# A Nanobody Against a Bacterial Sensory Rhodopsin Transducer

The nanobody covered a patch of strands and loops on its target, a bacterial sensory rhodopsin transducer. This surface combined a run of alanines and an exposed isoleucine with nearby polar and charged side chains. All structures and binding outcomes here were computed predictions, with no experiment behind them.

Target sequence: MTKHGAKIWYFVDGYLPEKIGSGPMEAHEALMILNPNAAAATVLLDFYFENKDPVKGIEVIVGAERVRALRLDHPGDIGDLKIPSLTQYSLRLRSDVDVVAQFGRLDTTQVNMAYYSCAGFCTSSENNEANK

Starting nanobody: QVQLQESGGGLVQAGSSLRLACAATGSTFGINVMGWYRQAPGKQRGMVAIINSGGSTDYADSVKGRFTISRDNAKNTVYLQMNSLKPEDTATYYCHAEQRNLENPRAPIKLYWGQGTQVTVSS

Backbone model:
């Protein structure tokens, strides 16, 4: 069967910008999850912080052949976890099927704005050789 | 083997409600995702709503706020409450289930489909 992405992804540079600016665009961070499989993906998100225990196991489902965008500044998208602005965090994604994921930030604190996009790092939970 | 039995379809007027039900029977251990897809004539089959055993859901944008999926894990039954029905909702609705092999997670996920139930919404 064709593999489509990976089951484990890391995005290490979460840092929600302040919601400052008068333009129509809102500062935010987003996690995009593409599920190209014929089965739904059950995804667990684990959030890591500098000075407190991680929050693990926040569950999201992505339908077969769908994309889902999660706003990291919207607690309702991430299991009611509230991440303060200007707080360094990292994110691990674990999925029961292979997915493709990306992370982005729009920072509107300067007039010309800054967009940050990260492909992240991905691994299989196990190597093919290790499972034999 | 898993068998899916749908019920609750029919002909209704626009603005009405219907409730679909689908029960899974047979070798149901490992069914973790259930839901509903629909297909109108000339269109591809598309997701309407899915729910996993923990209650997490995903909906098509066209039905958000009008349809609610729910699940009774003990009965392996999924429900779709369809409110504010529109003629555009007219389709054959198929129950869907996904079964994981919990003893061998690397085994392929088995996908099951019901025979379909017709929902027709007249203006």
């Amino acid at each position: 069967m064709t593999k489509h992405g990976a089951k484990i992804w890391y995005f290490v540079d979460g840092y929600l910008p302040e919601k400052i600016g008068s333009g129509p665009m809102e500062a935010h961070e987003a996690l995009m999850i593409l599920n190209p499989n014929a089965a739904a993906a059950t995804v667990l998100l684990d959030f890591y912080f500098e000075n407190k225990d991680p929050v693990k196991g926040i569950e999201v489902i992505v339908g077969a052949e769908r994309v889902r965008a999660l706003r990291l500044d919207h607690p309702g998208d991430i299991g009611d976890l509230k991440i303060p602005s200007l707080t360094q965090y990292s994110l691990r994604l674990r999925s029961d099927v292979d997915v493709v994921a990306q992370f982005g930030r729009l920072d509107t604190t300067q007039v010309n704005m800054a967009y940050y996009s990260c492909a992240g790092f991905c691994t299989s939970s196990e190597n093919n050789e290790a499972n034999k | 083997q898993v068998q899916l039995q749908e019920s609750g379809g029919g002909l209704v007027q626009a603005g009405s409600s219907l409730r679909l039900a689908c029960a899974a029977t047979g070798s149901t251990f490992g069914i973790n995702v259930m839901g509903w897809y629909r297909q109108a004539p000339g269109k591809q089959r598309g997701m309407v709503a899915i729910i996993n055993s923990g209650g997490s859901t995903d909906y098509a944008d066209s039905v958000k706020g009008r349809f609610t999926i729910s699940r009774d894990n003990a009965k392996n039954t999924v429900y779709l409450q369809m409110n504010s029905l529109k003629p555009e909702d007219t389709a054959t609705y198929y129950c869907h289930a996904e079964q994981r092999n919990l003893e061998n997670p690397r085994a392929p996920i088995k996908l099951y489909w019901g025979q379909g139930t017709q929902v027709t919404v007249s203006s």

Numbering runs sequentially along each chain and follows no antibody scheme. At the start, the nanobody's first two binding loops, CDR1 and CDR2, gathered around target Ile61, while CDR3 lay over target Ala38, Ala39 and Ala40. Each candidate was made from the current lead, the best design so far, and compared with it. Swaps always refer to the nanobody.

## 1. N32S and R100E

Asn32 in CDR1 grazed target Thr42 and Asp96. Arg100 in CDR3 formed a salt bridge with that aspartate and a hydrogen bond to the backbone of target Ala40.

The candidate was expected to be a much weaker binder, and no reliable complex emerged. Glutamate probably put like charges together where opposite ones had paired, though the serine may have contributed.

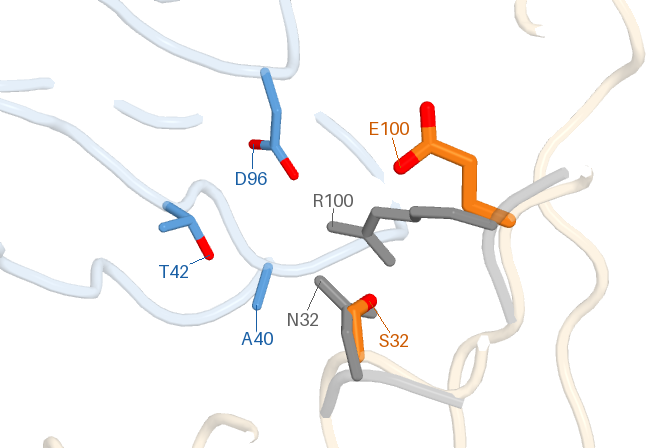
R100E and N32S near target Ala40, Thr42 and Asp96, with old side chains in gray, new ones in orange and target residues in blue. Each close-up shows one of several predicted models, with close polar atoms joined by dashes; the description keeps to bonds found in a majority of the models.

## 2. V33K, N52G and S56D

Val33 in CDR1 rested against target Ala40 and Ile61. In CDR2, Asn52 and Ser56 each touched Ile61 and hydrogen-bonded to target Glu59.

These swaps were expected to make a far weaker binder, with no dependable placement. Each was a plausible cause: lysine brought charge to a nonpolar contact, glycine removed a side chain, and aspartate could repel Glu59.

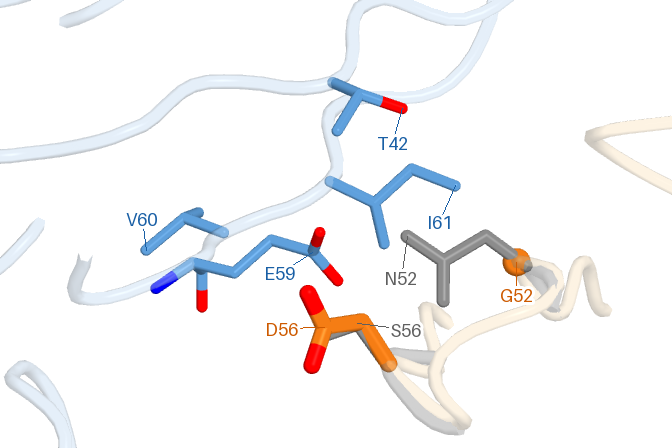
N52G and S56D beside target Thr42, Glu59 and Ile61.

## 3. G55Q and D58A

Both positions lay in CDR2. Gly55 had no lasting contact, while Asp58 hydrogen-bonded to the backbone of target Gly63.

The candidate was expected to be a stronger binder and became the current lead. Gln55 stayed clear of the target, and Ala58 only brushed target Ile61. Perhaps the aspartate's hydrogen bond had not repaid the cost of stripping water from its charge, but neither swap was tested alone.

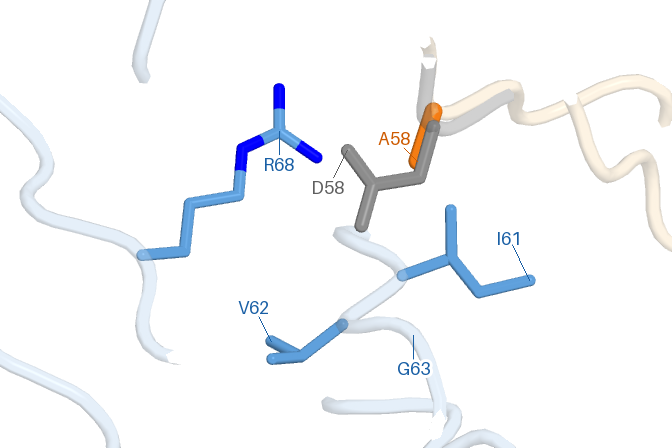
D58A with target Ile61, Gly63 and Arg68.

## 4. S56A and R106Y

Ser56 hydrogen-bonded to target Glu59 and lay against it and Ile61. Arg106 in CDR3, originally salt-bridged to target Glu126, had no regular partner in the current lead.

A much weaker binder was expected, and its position on the target was uncertain. Alanine removed a hydroxyl and tyrosine might have altered the shape of CDR3, but this comparison could not separate them.

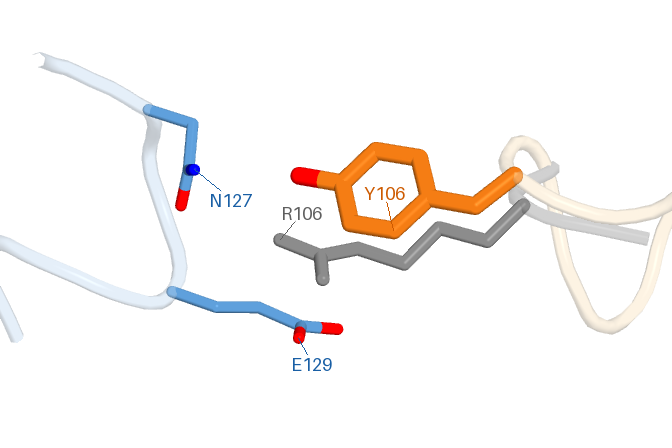
R106Y with target Asn127 and Glu129.

## 5. N52K and S56I

Asn52 and Ser56 both bonded to target Glu59 while touching Ile61.

The pair was expected to yield a far weaker binder, and no trustworthy arrangement was found. Lysine might seem a natural partner for glutamate, but its length and the branching of isoleucine may have crowded CDR2.

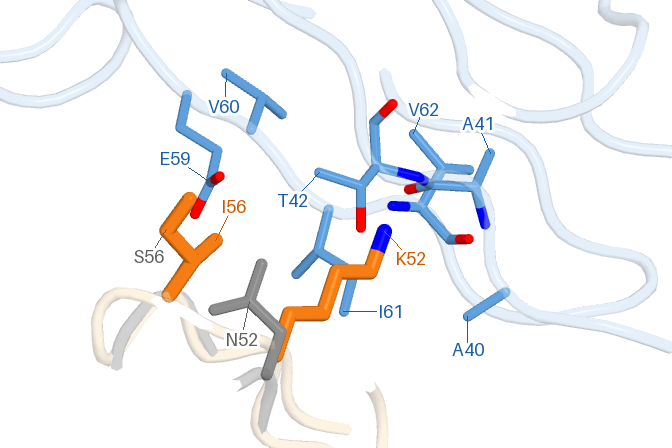
N52K and S56I among target Thr42, Glu59, Val60 and Ile61.

## 6. R100G and I109F

In CDR3, Arg100 engaged target Asp96 and the Ala40 backbone, and Ile109 leaned on target Ala39.

This candidate was expected to be a considerably weaker binder and did not dock convincingly. Glycine could supply none of arginine's side-chain bonds, and a rigid aromatic ring may have fitted poorly against the alanine.

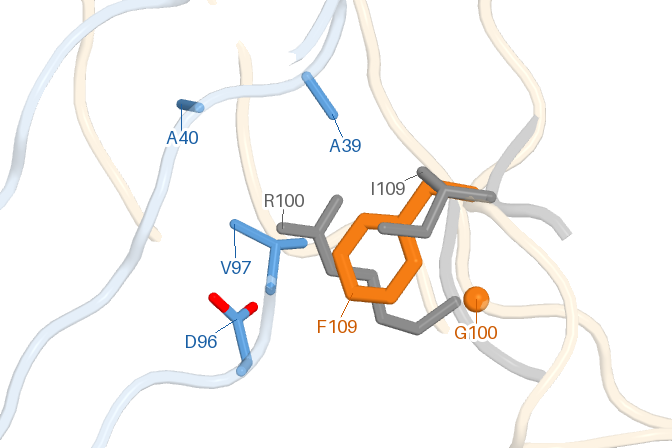
R100G and I109F near target Ala39, Ala40 and Asp96.

## 7. N32Y and R100K

Asn32 sat lightly against target Thr42 and Asp96, while Arg100 linked Asp96 and the Ala40 backbone.

Although it kept the positive charge, the candidate was expected to be a much weaker binder, with no secure placement. Lysine lacks arginine's broad, flat array of hydrogen-bond donors and may not have reached both partners. Tyrosine's bulk was another possible cause.

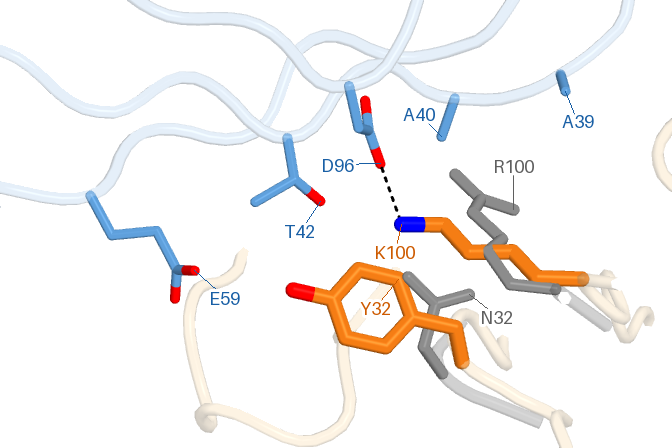
R100K and N32Y with target Ala40, Thr42 and Asp96.

## 8. G54L, I109Q and L111M

Gly54 in CDR2 skimmed target Glu59. In CDR3, Ile109 covered target Ala39 and Leu111 covered Ala38.

The expectation was a far weaker binder, and the complex was poorly defined. Polar glutamine and flexible methionine may have covered the alanines less well, while leucine could have strained the CDR2 turn.

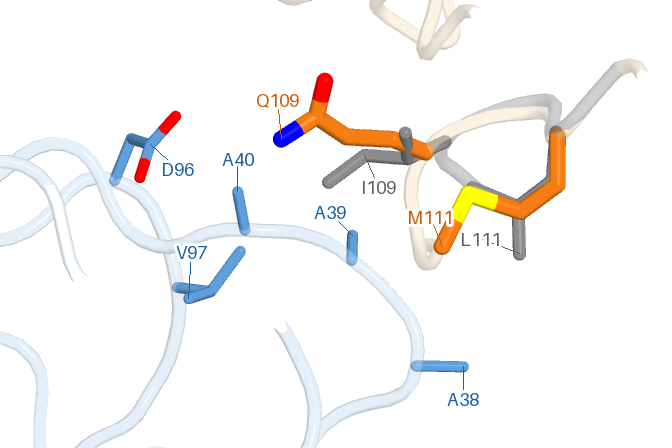
I109Q and L111M over target Ala38, Ala39 and Ala40.

## 9. A58T and I109M

Ala58 made glancing contact with target Ile61, and Ile109 rested on target Ala39.

These modest swaps were expected to give a much weaker binder, without a credible docking position. Methionine remained nonpolar, so shape may have mattered at position 109. Alternatively, threonine may have been too large at 58.

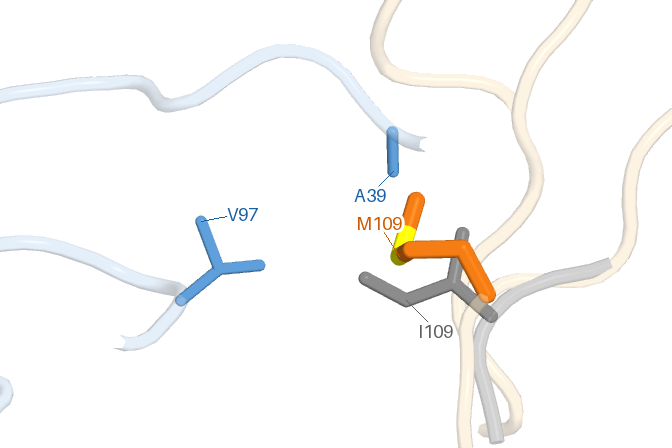
I109M beside target Ala39 and Val97.

## 10. N32Y and L111I

Asn32 lay at the fringe of target Thr42 and Asp96, and Leu111 sat against target Ala38.

The candidate was expected to be a far weaker binder, and its orientation was unresolved. Tyr32 had now appeared in two such candidates, which cast suspicion on its size. However, isoleucine branches closer to the backbone than leucine and could also have spoiled the fit.

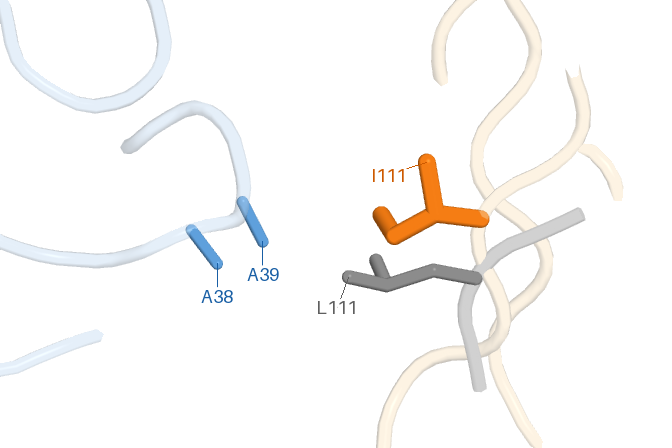
L111I next to target Ala38 and Ala39.

## 11. N52L and G54I

Asn52 bonded to target Glu59 and touched Ile61, while Gly54 only just reached Glu59.

Here a substantially weaker binder was expected, and no reliable complex formed. Leucine roughly matches asparagine in size but has no side-chain group for hydrogen bonding. Isoleucine may also have resisted a backbone shape that glycine adopts easily.

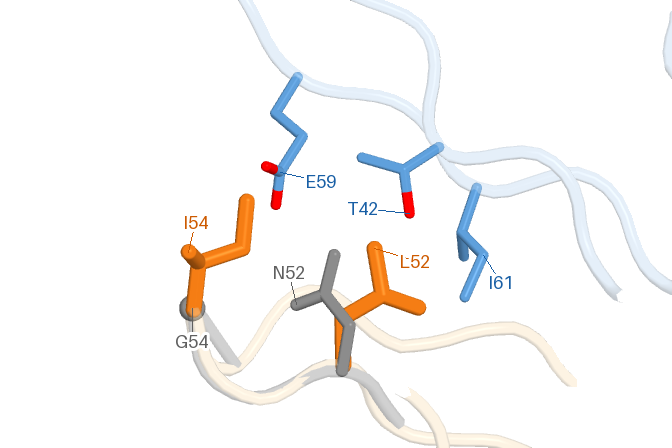
N52L and G54I near target Thr42, Glu59 and Ile61.

## 12. V33T, S56T and A58L

All three residues bordered target Ile61, Ala58 only faintly. Val33 also touched target Ala40, and Ser56 bonded to Glu59.

Together the swaps were expected to produce a much weaker binder, with no settled placement. Thr33 introduced a hydroxyl into a nonpolar contact, and the other two added bulk around Ile61. Either effect could have been responsible.

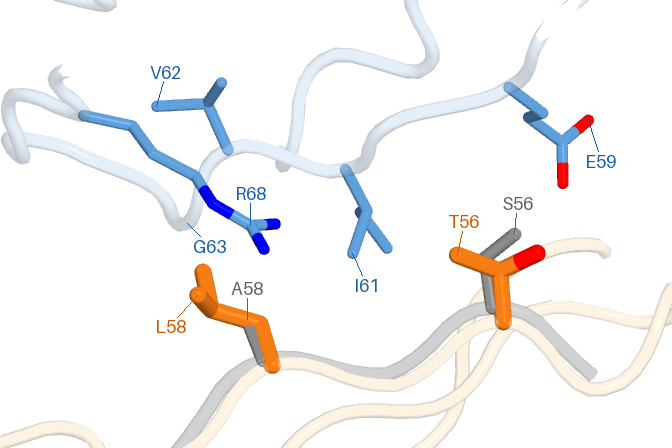
S56T and A58L around target Glu59, Ile61 and Gly63.

## 13. N32H and S56A

Asn32 made only slight contact with target Thr42 and Asp96. Ser56 lay against target Glu59 and Ile61, hydrogen-bonding to the former.

This candidate was expected to be a stronger binder, and both swaps entered the current lead. His32 gained a hydrogen bond to Thr42, while Ala56 kept the packing against Glu59 and Ile61. Asn52 also now bonded to Thr42 instead of Glu59.

The serine hydroxyl was therefore dispensable, at least alongside His32, and small size probably mattered more. That shifted suspicion in candidate 4 toward R106Y, although histidine might have offset a cost of the alanine.

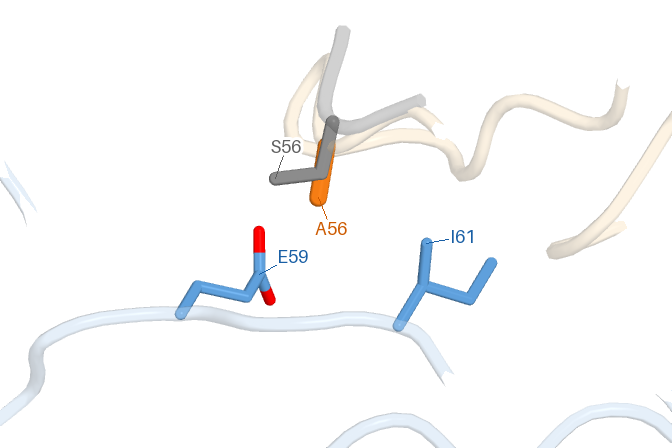
S56A against target Glu59 and Ile61.

## 14. G54A and E98Q

Gly54 grazed target Glu59. Glu98 in CDR3 lay across target Ala39 and Ala40 and hydrogen-bonded to the Ala40 backbone.

Small as the swaps were, a far weaker binder was expected, and its placement was unreliable. Glutamine replaces a charged oxygen with a hydrogen-bond donor, which may have disturbed the backbone contact. Even a methyl group might also have strained the turn at 54.

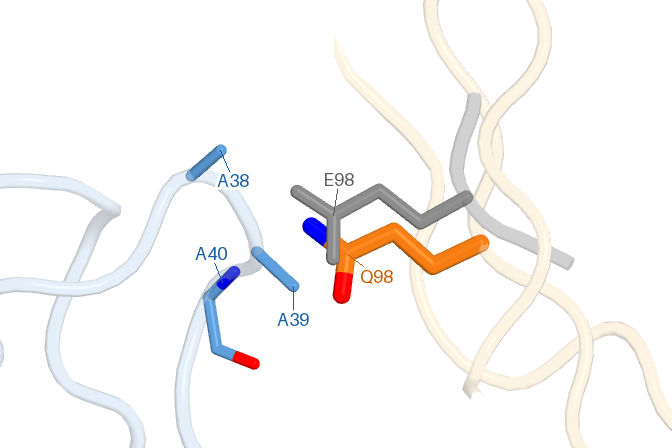
E98Q with target Ala38, Ala39 and Ala40.

## 15. I50E, G54K and A56K

Within CDR2, Ile50 pressed on target Ile61, Gly54 brushed target Glu59, and Ala56 touched both.

The candidate was expected to be a much weaker binder and had no well-defined complex. Any attraction between the lysines and Glu59 was probably outweighed by crowding, or by burying charge against Ile61.

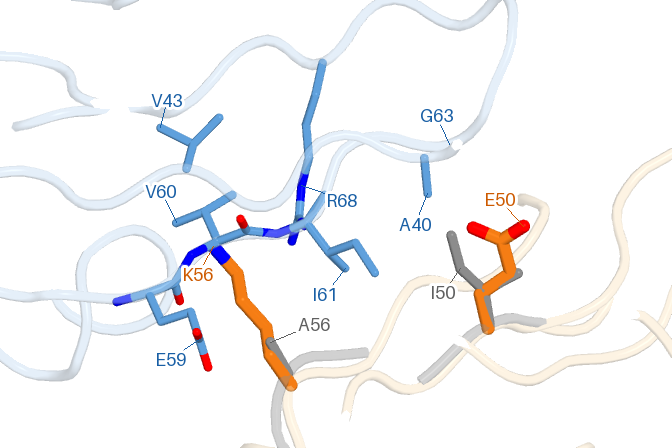
I50E and A56K near target Glu59, Val60 and Ile61.

## 16. I51F, N52S and I109S

Ile51 in CDR2 just reached target Ile61. Asn52 touched that residue and bonded to target Thr42, while Ile109 covered target Ala39.

A far weaker binder was expected, with no convincing fit. The serines may have been too short to preserve these contacts, and phenylalanine could have displaced CDR2.

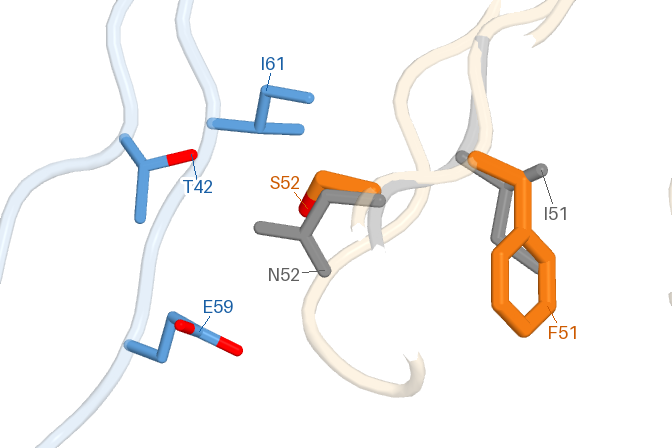
N52S and I51F beside target Thr42, Glu59 and Ile61.

## 17. T28V, F29S and R106D

Thr28 and Phe29 in CDR1 and Arg106 in CDR3 all lacked persistent contact with the target.

The candidate was expected to be a stronger binder and took over as the current lead, carrying all three swaps. The new residues also made no lasting contacts, so the interface did not explain the gain. Loop shape or overall charge may have played a part.

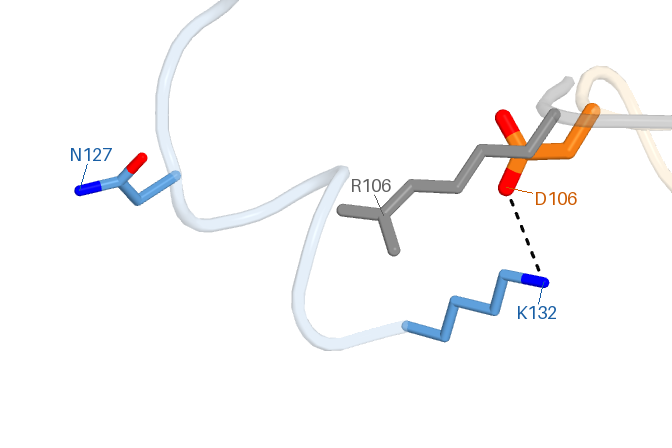
R106D with target Asn127 and Lys132.

## 18. V28I, Q99K and D106R

Val28 in CDR1, like Gln99 and Asp106 in CDR3, had no consistent target partner.

This candidate was expected to be a weaker binder, so its swaps were dropped. None of the replacements gained a stable contact. Restoring Arg106 and adding Lys99 made CDR3 more positive, which may have been unfavorable, but the cause was not isolated.

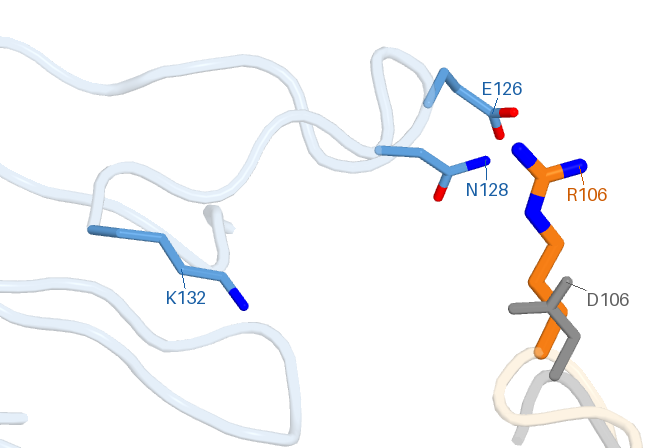
D106R with target Glu126, Asn128 and Lys132.

## The resulting design

Candidate 17 was the best overall, carrying T28V, F29S, N32H, G55Q, S56A, D58A and R106D. It was expected to be a much stronger binder than the starting nanobody, and its interface was predicted with confidence.

Final nanobody: QVQLQESGGGLVQAGSSLRLACAATGSVSGIHVMGWYRQAPGKQRGMVAIINSGQATAYADSVKGRFTISRDNAKNTVYLQMNSLKPEDTATYYCHAEQRNLENPDAPIKLYWGQGTQVTVSS

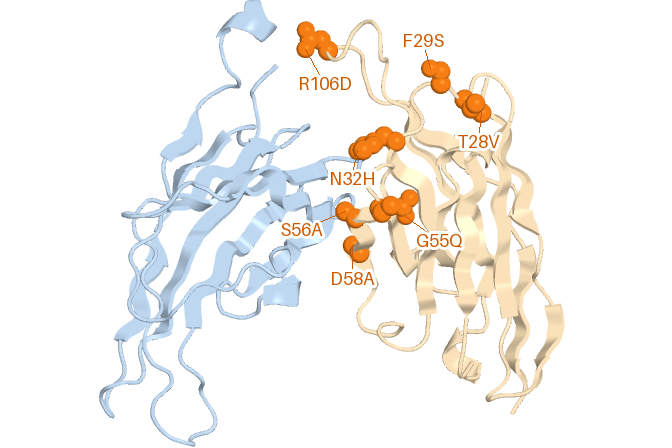
The whole final complex, with the target in pale blue, the nanobody in pale orange and side chains that differ from the start as orange spheres.

## What this target wants from a binder

The predictions favored close nonpolar packing around target Ile61, supplied by nanobody Val33, Ile50 and a small Ala56. Nanobody Ile109 and Leu111 similarly covered target Ala38 and Ala39.

They also favored precisely placed polar groups around that packing. Nanobody His32 and Asn52 bonded to target Thr42, and Thr57 made a backbone hydrogen bond with target Arg68. Nanobody Glu98 and Arg100 engaged the target Ala40 backbone, with Arg100 also pairing with target Asp96.

Because swaps always came in groups, the lessons for single positions remained inferences. The predictions favored keeping nanobody Gly54 and a small residue at 58. They argued against new charge or bulk beside target Ile61, and against even conservative replacements for nanobody Glu98, Arg100, Ile109 and Leu111.